A minibinder against ketodeoxygluconokinase

The target was ketodeoxygluconokinase, a sugar kinase from Enterobacterales, in a sequence that may represent a single domain: MIFDNNYRPRLWASKEETQQVYQQMLECTDIAFLTLDDEDALWGQQPVEDVIARTHNAGVKEVVVKRGADSCLVSIAGEGLVDVPAVKLPKEKVIDTTAAGDSFSAGYLAVRLTGGSAEDAAKRGHLTASTVIQYRGAIIPREAMPA

The starting design was a minibinder of 74 residues: DEEEERLLRMAYNLLALLERAGASKDVVVFHIDSDGIVYTAVIKGGKVTSSRDRPGRNSEDLLRFLKRFRIRSQ

Computed backbone of the complex, before any changes:
């Protein structure tokens, strides 16, 4: 039996406890950004429709599922599902993808919080992410960011 | 911490984009990792602050606190 000086029983049951905390945080959430990889790791693989439905059932009005480089899905409760394609870039223009997801979410929220539609927000999110990945590192010049 | 840095990066990008649009918004963004650690970033008064919490047996107190900072519709 291997013993750590500090017992960490939370690590042994963390998935179930994480699921409970995750659900409770969704109950306070207006807009959720999800990736299928994270959802699958926590809940097991499910059809994307079931992931979205579970998230709405927790009380989230607006669900954005990021699907990597291809597209994202936007679901607003009572308004249906929209698939918004990503910006395509030649491989040689892709320099550093580290900040892609974070930049997507920032671009999306900037449009939504200033009165834009969810579809326009997703398009801006894709544009912001595609801009950031053309630069090395997580910080880019402000003048390079899309307006 | 890598997760906190990602959240701060998103929050600072959002703040910069809102400023270019001439907007001022109070926003709370949070993320939970696979170990159950909750990361929070708050944009208020043109400033970004962050925190991390490990909700355990008392997760209800943390969630009650976070409910005060939900993202607001306009």
């Amino acid at each position: 039996m291997i013993f750590d000086n500090n017992y960490r029983p939370r690590l042994w049951a963390s998935k179930e406890e994480t699921q409970q905390v995750y659900q409770q945080m969704l109950e306070c959430t207006d807009i959720a950004f999800l990736t299928l990889d994270d959802e699958d790791a926590l809940w097991g693989q499910q059809p994307v429709e079931d992931v979205i439905a579970r998230t709405h059932n927790a009380g989230v009005k607006e669900v954005v599922v990021k699907r990597g480089a291809d597209s994202c899905l936007v679901s607003i409760a009572g308004e249906g599902l929209v698939d918004v394609p990503a910006v395509k870039l030649p491989k040689e223009k892709v320099i550093d993808t580290t900040a892609a997801g974070d930049s997507f979410s920032a671009g999306y929220l900037a449009v939504r919080l200033t009165g834009g539609s969810a579809e326009d927000a997703a398009k801006r999110g894709h544009l912001t992410a595609s801009t950031v990945i053309q630069y090395r590192g997580a910080i880019i010049p402000r003048e390079a960011m899309p307006a | 911490d890598e997760e906190e840095e990602r959240l701060l990066r998103m929050a600072y990008n959002l703040l910069a984009l809102l400023e270019r649009a001439g907007a001022s918004k109070d926003v709370v963004v949070f993320h939970i990792d696979s170990d159950g650690i909750v990361y929070t970033a708050v944009i208020k008064g043109g400033k970004v602050t962050s925190s991390r919490d490990r909700p355990g047996r008392n997760s209800e107190d943390l969630l009650r606190f976070l409910k005060r900072f939900r993202i607001r519709s306009q």

The site had two largely nonpolar patches. Target Ala106, Leu109 and Ala110, flanked by Asp102, met the binder's first helix. Target Val21, Tyr22, Met25 and Cys28 met its strands and second helix. Each design was compared with its parent, the best design up to that point. All structures and outcomes came from computational prediction, and none was measured in the laboratory.

The first design, Arg20Ala + Ile32Phe, left predicted affinity about the same. Alanine gave up the arginine's hydrogen bonds to the backbone of target Arg142 and Met145. On the first strand, phenylalanine kept target Tyr22 but traded Val21 and Met25 for Thr18. The starting design remained the parent.

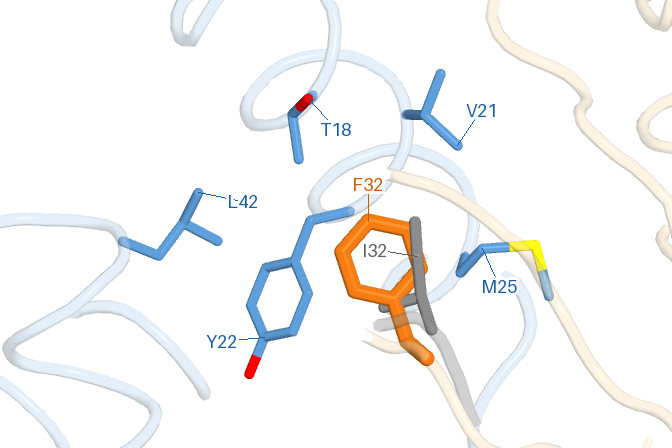
Ile32Phe is shown with the old side chain in gray, the new one in orange, and target Thr18, Val21, Tyr22 and Met25 in blue. In every panel, a dashed line is a polar contact in that particular model; the text follows the consensus of the predictions, so the two can differ.

Leu14Gln + Ser34Asp was predicted to bind far worse and was discarded. Binder Leu14 had rested on target Ala106, Leu109 and Ala110, while the loop backbone at binder Ser34 had hydrogen-bonded to target Thr18. The new complex could not be modelled reliably. A polar amide probably suited the nonpolar patch poorly, although the aspartate may also have contributed.

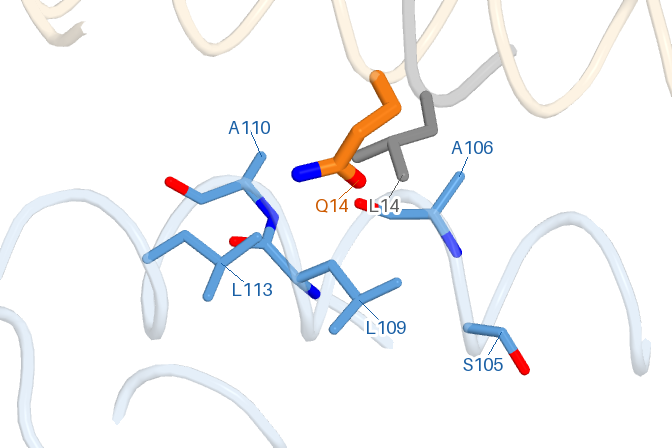
Leu14Gln is shown with target Ala106, Leu109 and Ala110.

With Arg9Met + Leu17Trp, predicted affinity fell, and the parent was kept. Methionine lay against target Ala138 and Ile139 but could not replace the arginine's salt bridge to Asp102. Tryptophan kept target Ala110, left Ala106 and reached Thr128, Met145 and Pro146. Either the lost charge or the added bulk on the first helix could have been responsible.

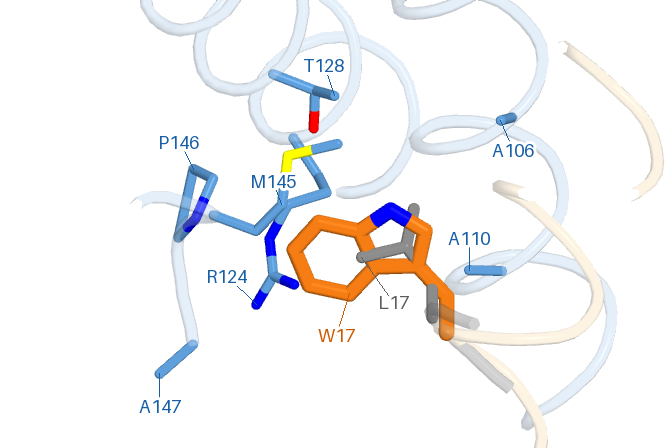
Leu17Trp is shown with target Ala106, Ala110, Thr128, Met145 and Pro146.

The predicted effect of Ala16Tyr + Lys25Arg was neutral. Tyrosine gave a previously unengaged helix position contacts with target Arg142 and Met145. In the following loop, arginine preserved the lysine's hydrogen bond to the backbone of target Leu113 but not its packing. Neither replacement was carried forward.

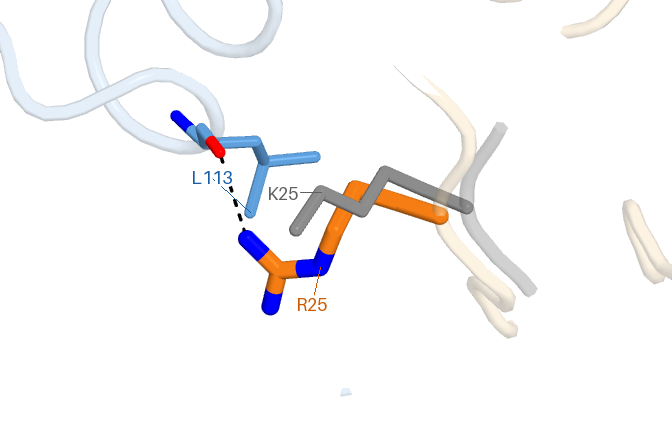
Lys25Arg is shown beside target Leu113.

Arg20Pro + Gly36Tyr was a poorer predicted binder and was set aside. Proline removed the hydrogen bonds to target Arg142 and Met145 and, lacking an amide hydrogen, may have strained the helix. Tyrosine engaged target Glu17 and Val21, where glycine had only grazed Thr18. The binder shifted, and its Val38 left target Met25.

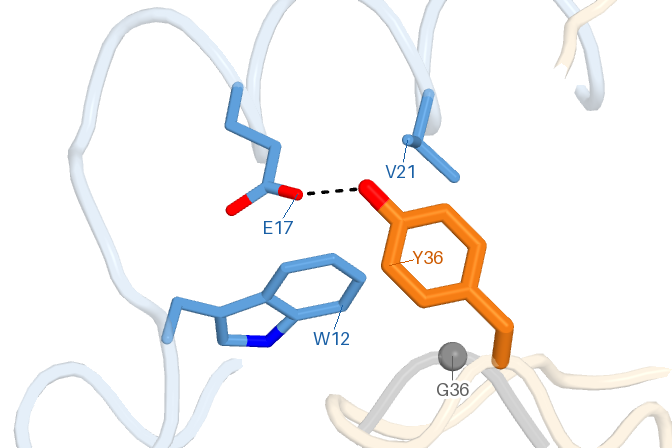
Gly36Tyr is shown near target Trp12, Glu17 and Val21, with the old binder laid onto the new pose.

Val28Ala + Phe30Ala was predicted to bind better and became the parent. Both replacements shrank side chains on the first strand. Position 28 had no persistent target contact before or after, and position 30 gave up most of its packing on target Met25. Elsewhere, binder Leu14 reached target Leu113, and binder Ser59 hydrogen-bonded to target Gln24. Less bulk may have let the surrounding surfaces settle together.

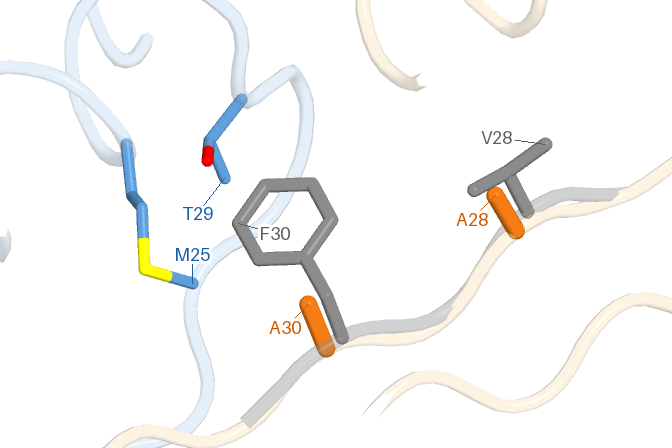
Val28Ala + Phe30Ala is shown with target Met25 and Thr29.

Arg6Val + Arg70Asn had a negative predicted effect and was dropped. In the parent, Arg6 formed a salt bridge with target Asp102, while binder Arg70 paired with target Asp30 and hydrogen-bonded to the backbone of Glu27 and Cys28. The shorter, neutral replacements scarcely reached the target, suggesting that at least one of these charge pairs mattered.

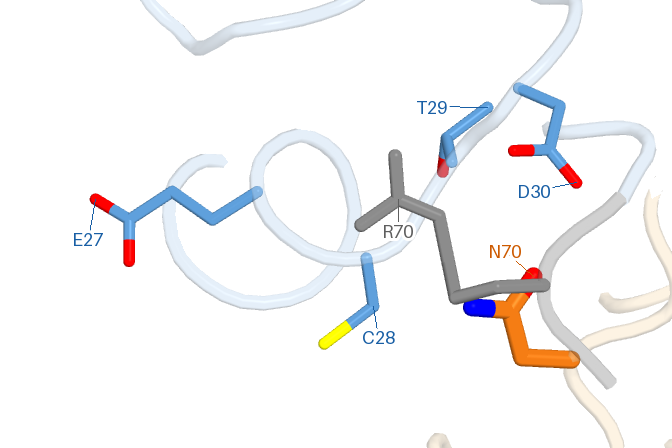
Arg70Asn is shown with target Glu27, Cys28, Thr29 and Asp30.

For Leu18Ala + Pro55Lys, predicted affinity fell sharply, and the parent stood. Binder Leu18 had only brushed target Ala110, Leu113 and Thr114, and binder Pro55 had rested on target Val21. No dependable model of the complex emerged, and these modest contacts did not explain so large a loss. The leucine or the rigid loop proline may have supported the binder's own fold.

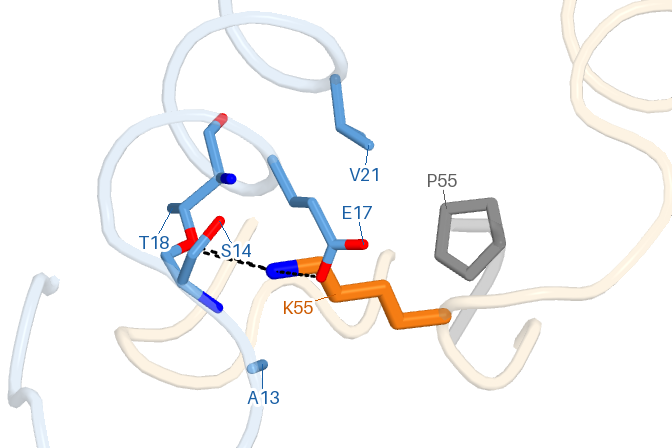
Pro55Lys is shown with target Glu17, Thr18 and Val21.

Tyr39His + Gly56Lys was predicted to bind about as well as the parent and was not adopted. Neither side chain at strand position 39 engaged the target. The loop lysine added a salt bridge to target Glu17, but contacts with target Thr18 and Leu113 were lost elsewhere, perhaps cancelling any benefit.

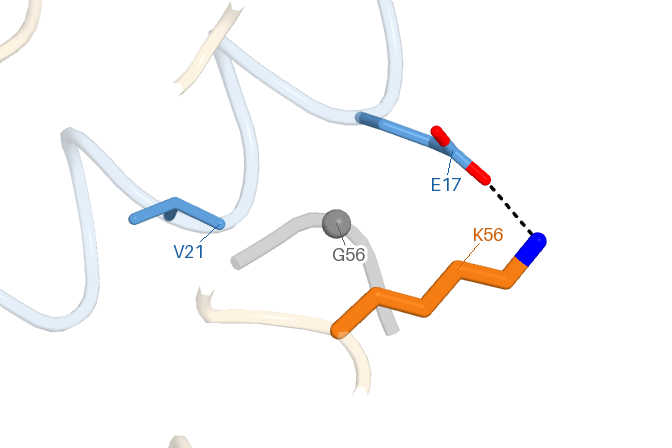
Gly56Lys is shown with target Glu17 and Val21.

With Ala21Arg + Ile32Leu, predicted affinity rose, and both replacements were carried forward. Where alanine had made no lasting contact, arginine extended from the helix across target Ala110 and Val111 and hydrogen-bonded to Thr114 and the backbone of Ala147, despite the like charge of target Arg124 nearby. Leucine retained target Thr18, Val21 and Tyr22 and added Met25. The gain could have come from the arginine's reach, the leucine's different branching, or both.

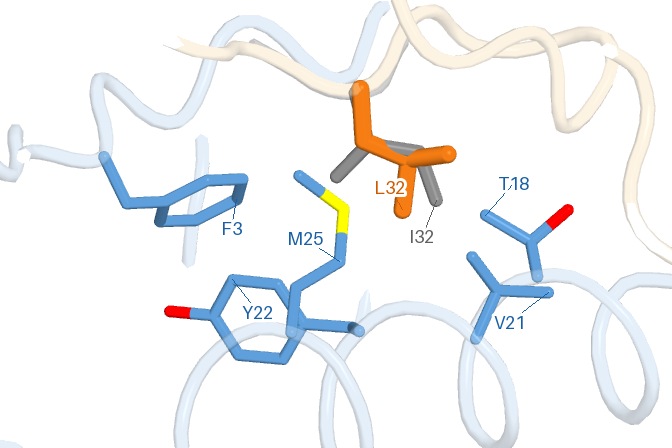
Ile32Leu is shown with target Phe3, Thr18, Val21, Tyr22 and Met25.

Leu14Thr + Leu32Tyr was predicted to bind worse and was not kept. The smaller, more polar threonine lost target Ala110, and the larger tyrosine lost target Tyr22. Binder Pro55 and Leu63 also parted from target Val21 and Gln24, respectively. Leucine apparently matched one or both patches more closely.

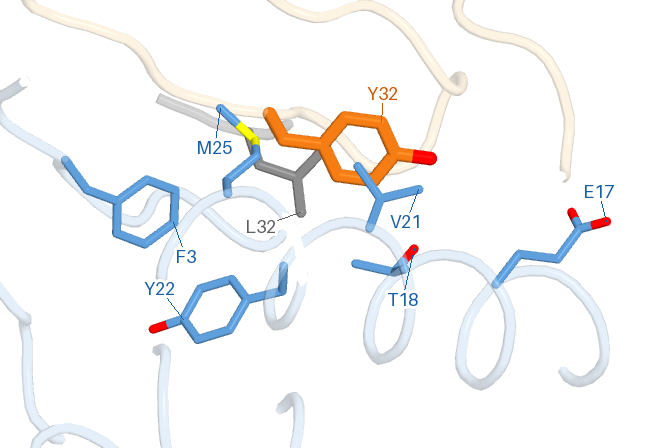
Leu32Tyr is shown with target Thr18, Val21, Tyr22 and Met25.

Arg20Tyr + Ala28Leu was a poorer predicted binder, leaving the parent in place. Tyrosine kept target Ala147 but lost the arginine's hold on Arg142 and Met145, and binder Arg9 lost its packing on target Ala99 and Ala138. Position 28 still had no stable target contact, so any effect of its bulk was presumably indirect.

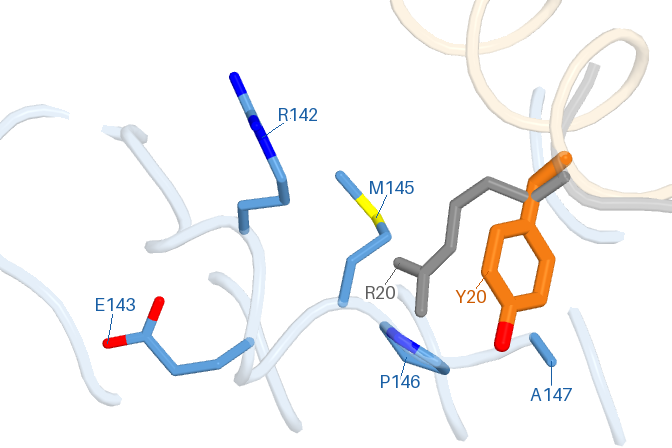
Arg20Tyr is shown with target Arg142, Met145 and Ala147.

Arg20Ala + His31Ser made little difference to predicted affinity, and the parent was retained. Alanine abandoned target Arg142, Met145 and Ala147. On the first strand, histidine had only skimmed target Met25, whereas serine also came near Phe3, Asp4 and Asn5. This second neutral result with Arg20Ala suggested that the arginine's contacts were dispensable, although the accompanying replacements could have compensated.

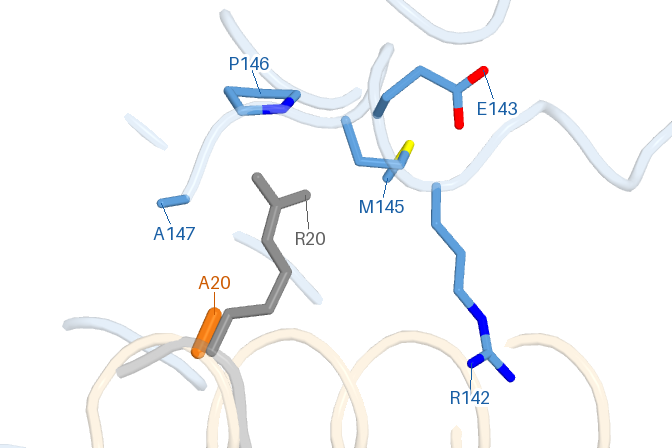
Arg20Ala is shown with target Arg142, Met145 and Ala147.

The predicted effect of Arg6Gln + Met10Phe was negative, and the pair was rejected. Phenylalanine extended the methionine's packing to target Ala106 and Leu109. However, glutamine offered target Asp102 only a hydrogen bond, and binder Arg9 also lost its salt bridge to that aspartate. The extra nonpolar contact seemingly could not offset the lost charge pairing.

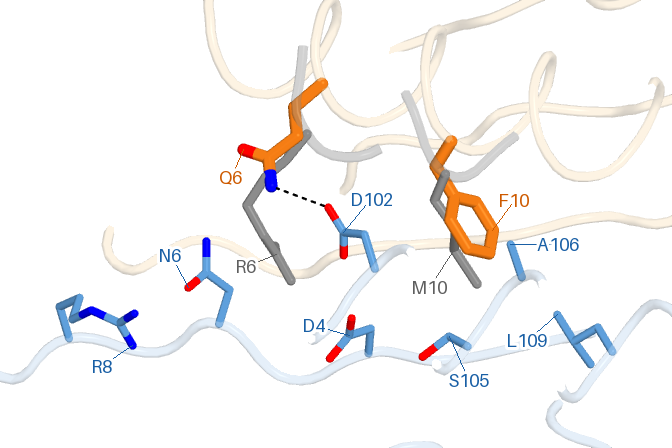
Arg6Gln + Met10Phe is shown with target Asp102, Ser105, Ala106 and Leu109.

Arg20Phe + Lys25Phe lowered predicted affinity and was discarded. Binder Phe25 packed against target Leu113 as lysine had, while binder Phe20 kept only target Ala147 of the arginine's partners. Since alanine had been tolerated at position 20, an ill-fitting ring at either position was a likelier cause than the missing hydrogen bonds.

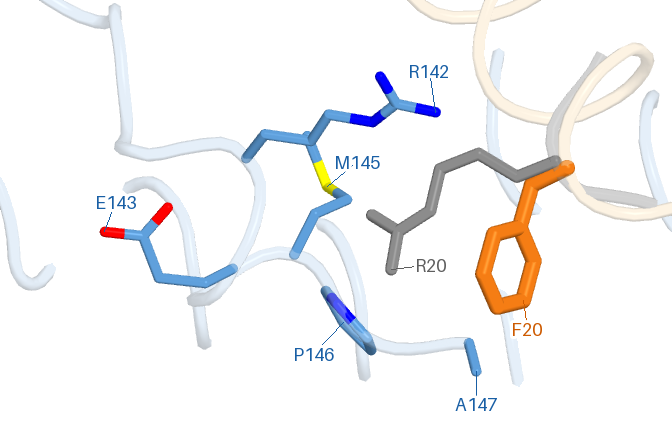
Arg20Phe is shown with target Arg142, Met145 and Ala147.

Lys25Arg + His31Ser was a better predicted binder and became the parent. Arginine kept the packing on target Leu113 and added a hydrogen bond to its backbone. Serine exchanged the histidine's light contact with target Met25 for light contacts along Phe3 to Asn6. Binder Glu2 gained a salt bridge to target Arg8, and binder Arg6 hydrogen-bonded to the backbone of target Asp4, though it also approached the positive Lys66. The small serine may have made room for the target's N-terminal segment, but neither replacement was tested alone, and each had earlier appeared in a neutral design.

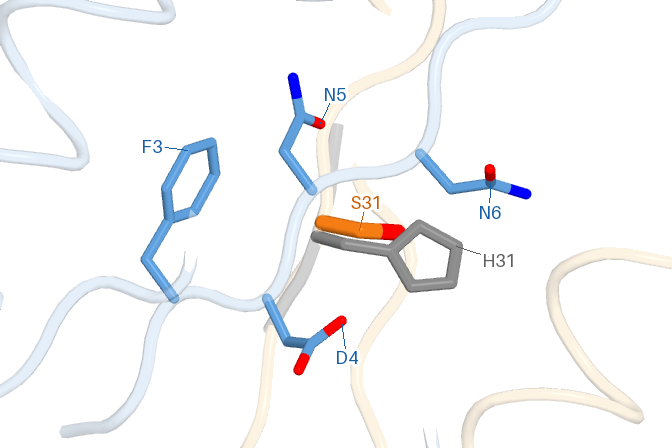
His31Ser is shown with target Phe3, Asp4, Asn5 and Asn6.

Leu17His + Ser31Thr was predicted to bind far worse and was not retained. Histidine kept target Ala106 and Ala110 and added Met145, but placed a polar ring on a nonpolar surface. Threonine grazed target Met25 instead of the N-terminal segment, and the recently gained bonds to target Arg8 and Asp4 disappeared. Burial of the histidine or the threonine's extra methyl group could have caused the loss.

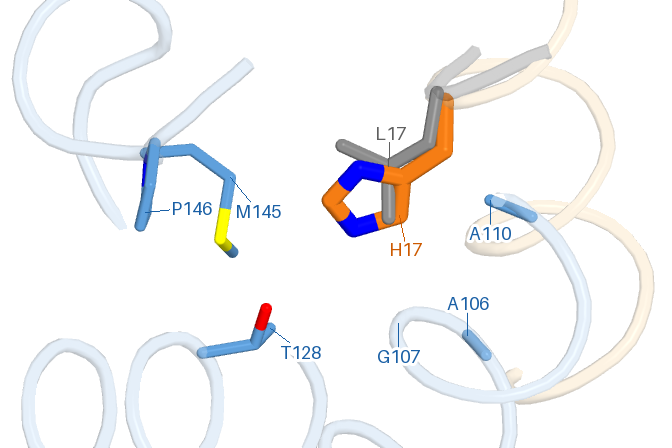
Leu17His is shown with target Ala106, Ala110 and Met145.

The best design overall carried Ala21Arg + Lys25Arg + Val28Ala + Phe30Ala + His31Ser + Ile32Leu. Its interface was modelled with confidence, and it was predicted to bind far better than the starting design. Its sequence was: DEEEERLLRMAYNLLALLERRGASRDVAVASLDSDGIVYTAVIKGGKVTSSRDRPGRNSEDLLRFLKRFRIRSQ

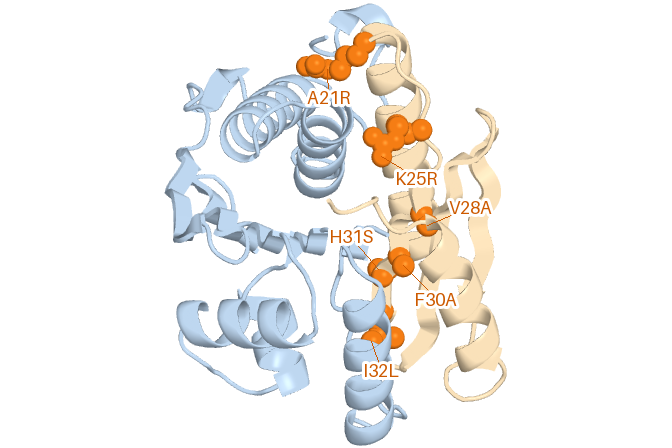
The final complex is shown with the target in pale blue, the binder in pale orange, and side chains that differ from the start as orange spheres.

Taken together, the predictions favored a first helix with arginines at 6 and 9 near target Asp102, and leucines at 14 and 17 over target Ala106, Leu109 and Ala110. Further arginines suited the margins, with binder positions 21, 25 and 70 reaching target Thr114, Leu113 and Asp30, respectively. On the first strand they favored leucine at 32, against target Val21 and Tyr22, and small side chains at 28, 30 and 31. In the final model, this strand paired backbone to backbone with target Ile2 and Asp4.

Because replacements came in pairs, the cautions for single positions remained inferences. The predictions disfavored neutral residues in place of the salt-bridging arginines, polar residues at 14 or 17, tryptophan at 17, proline or aromatic rings at 20, renewed bulk at 28 or 31, and the joint loss of binder Leu18 and Pro55.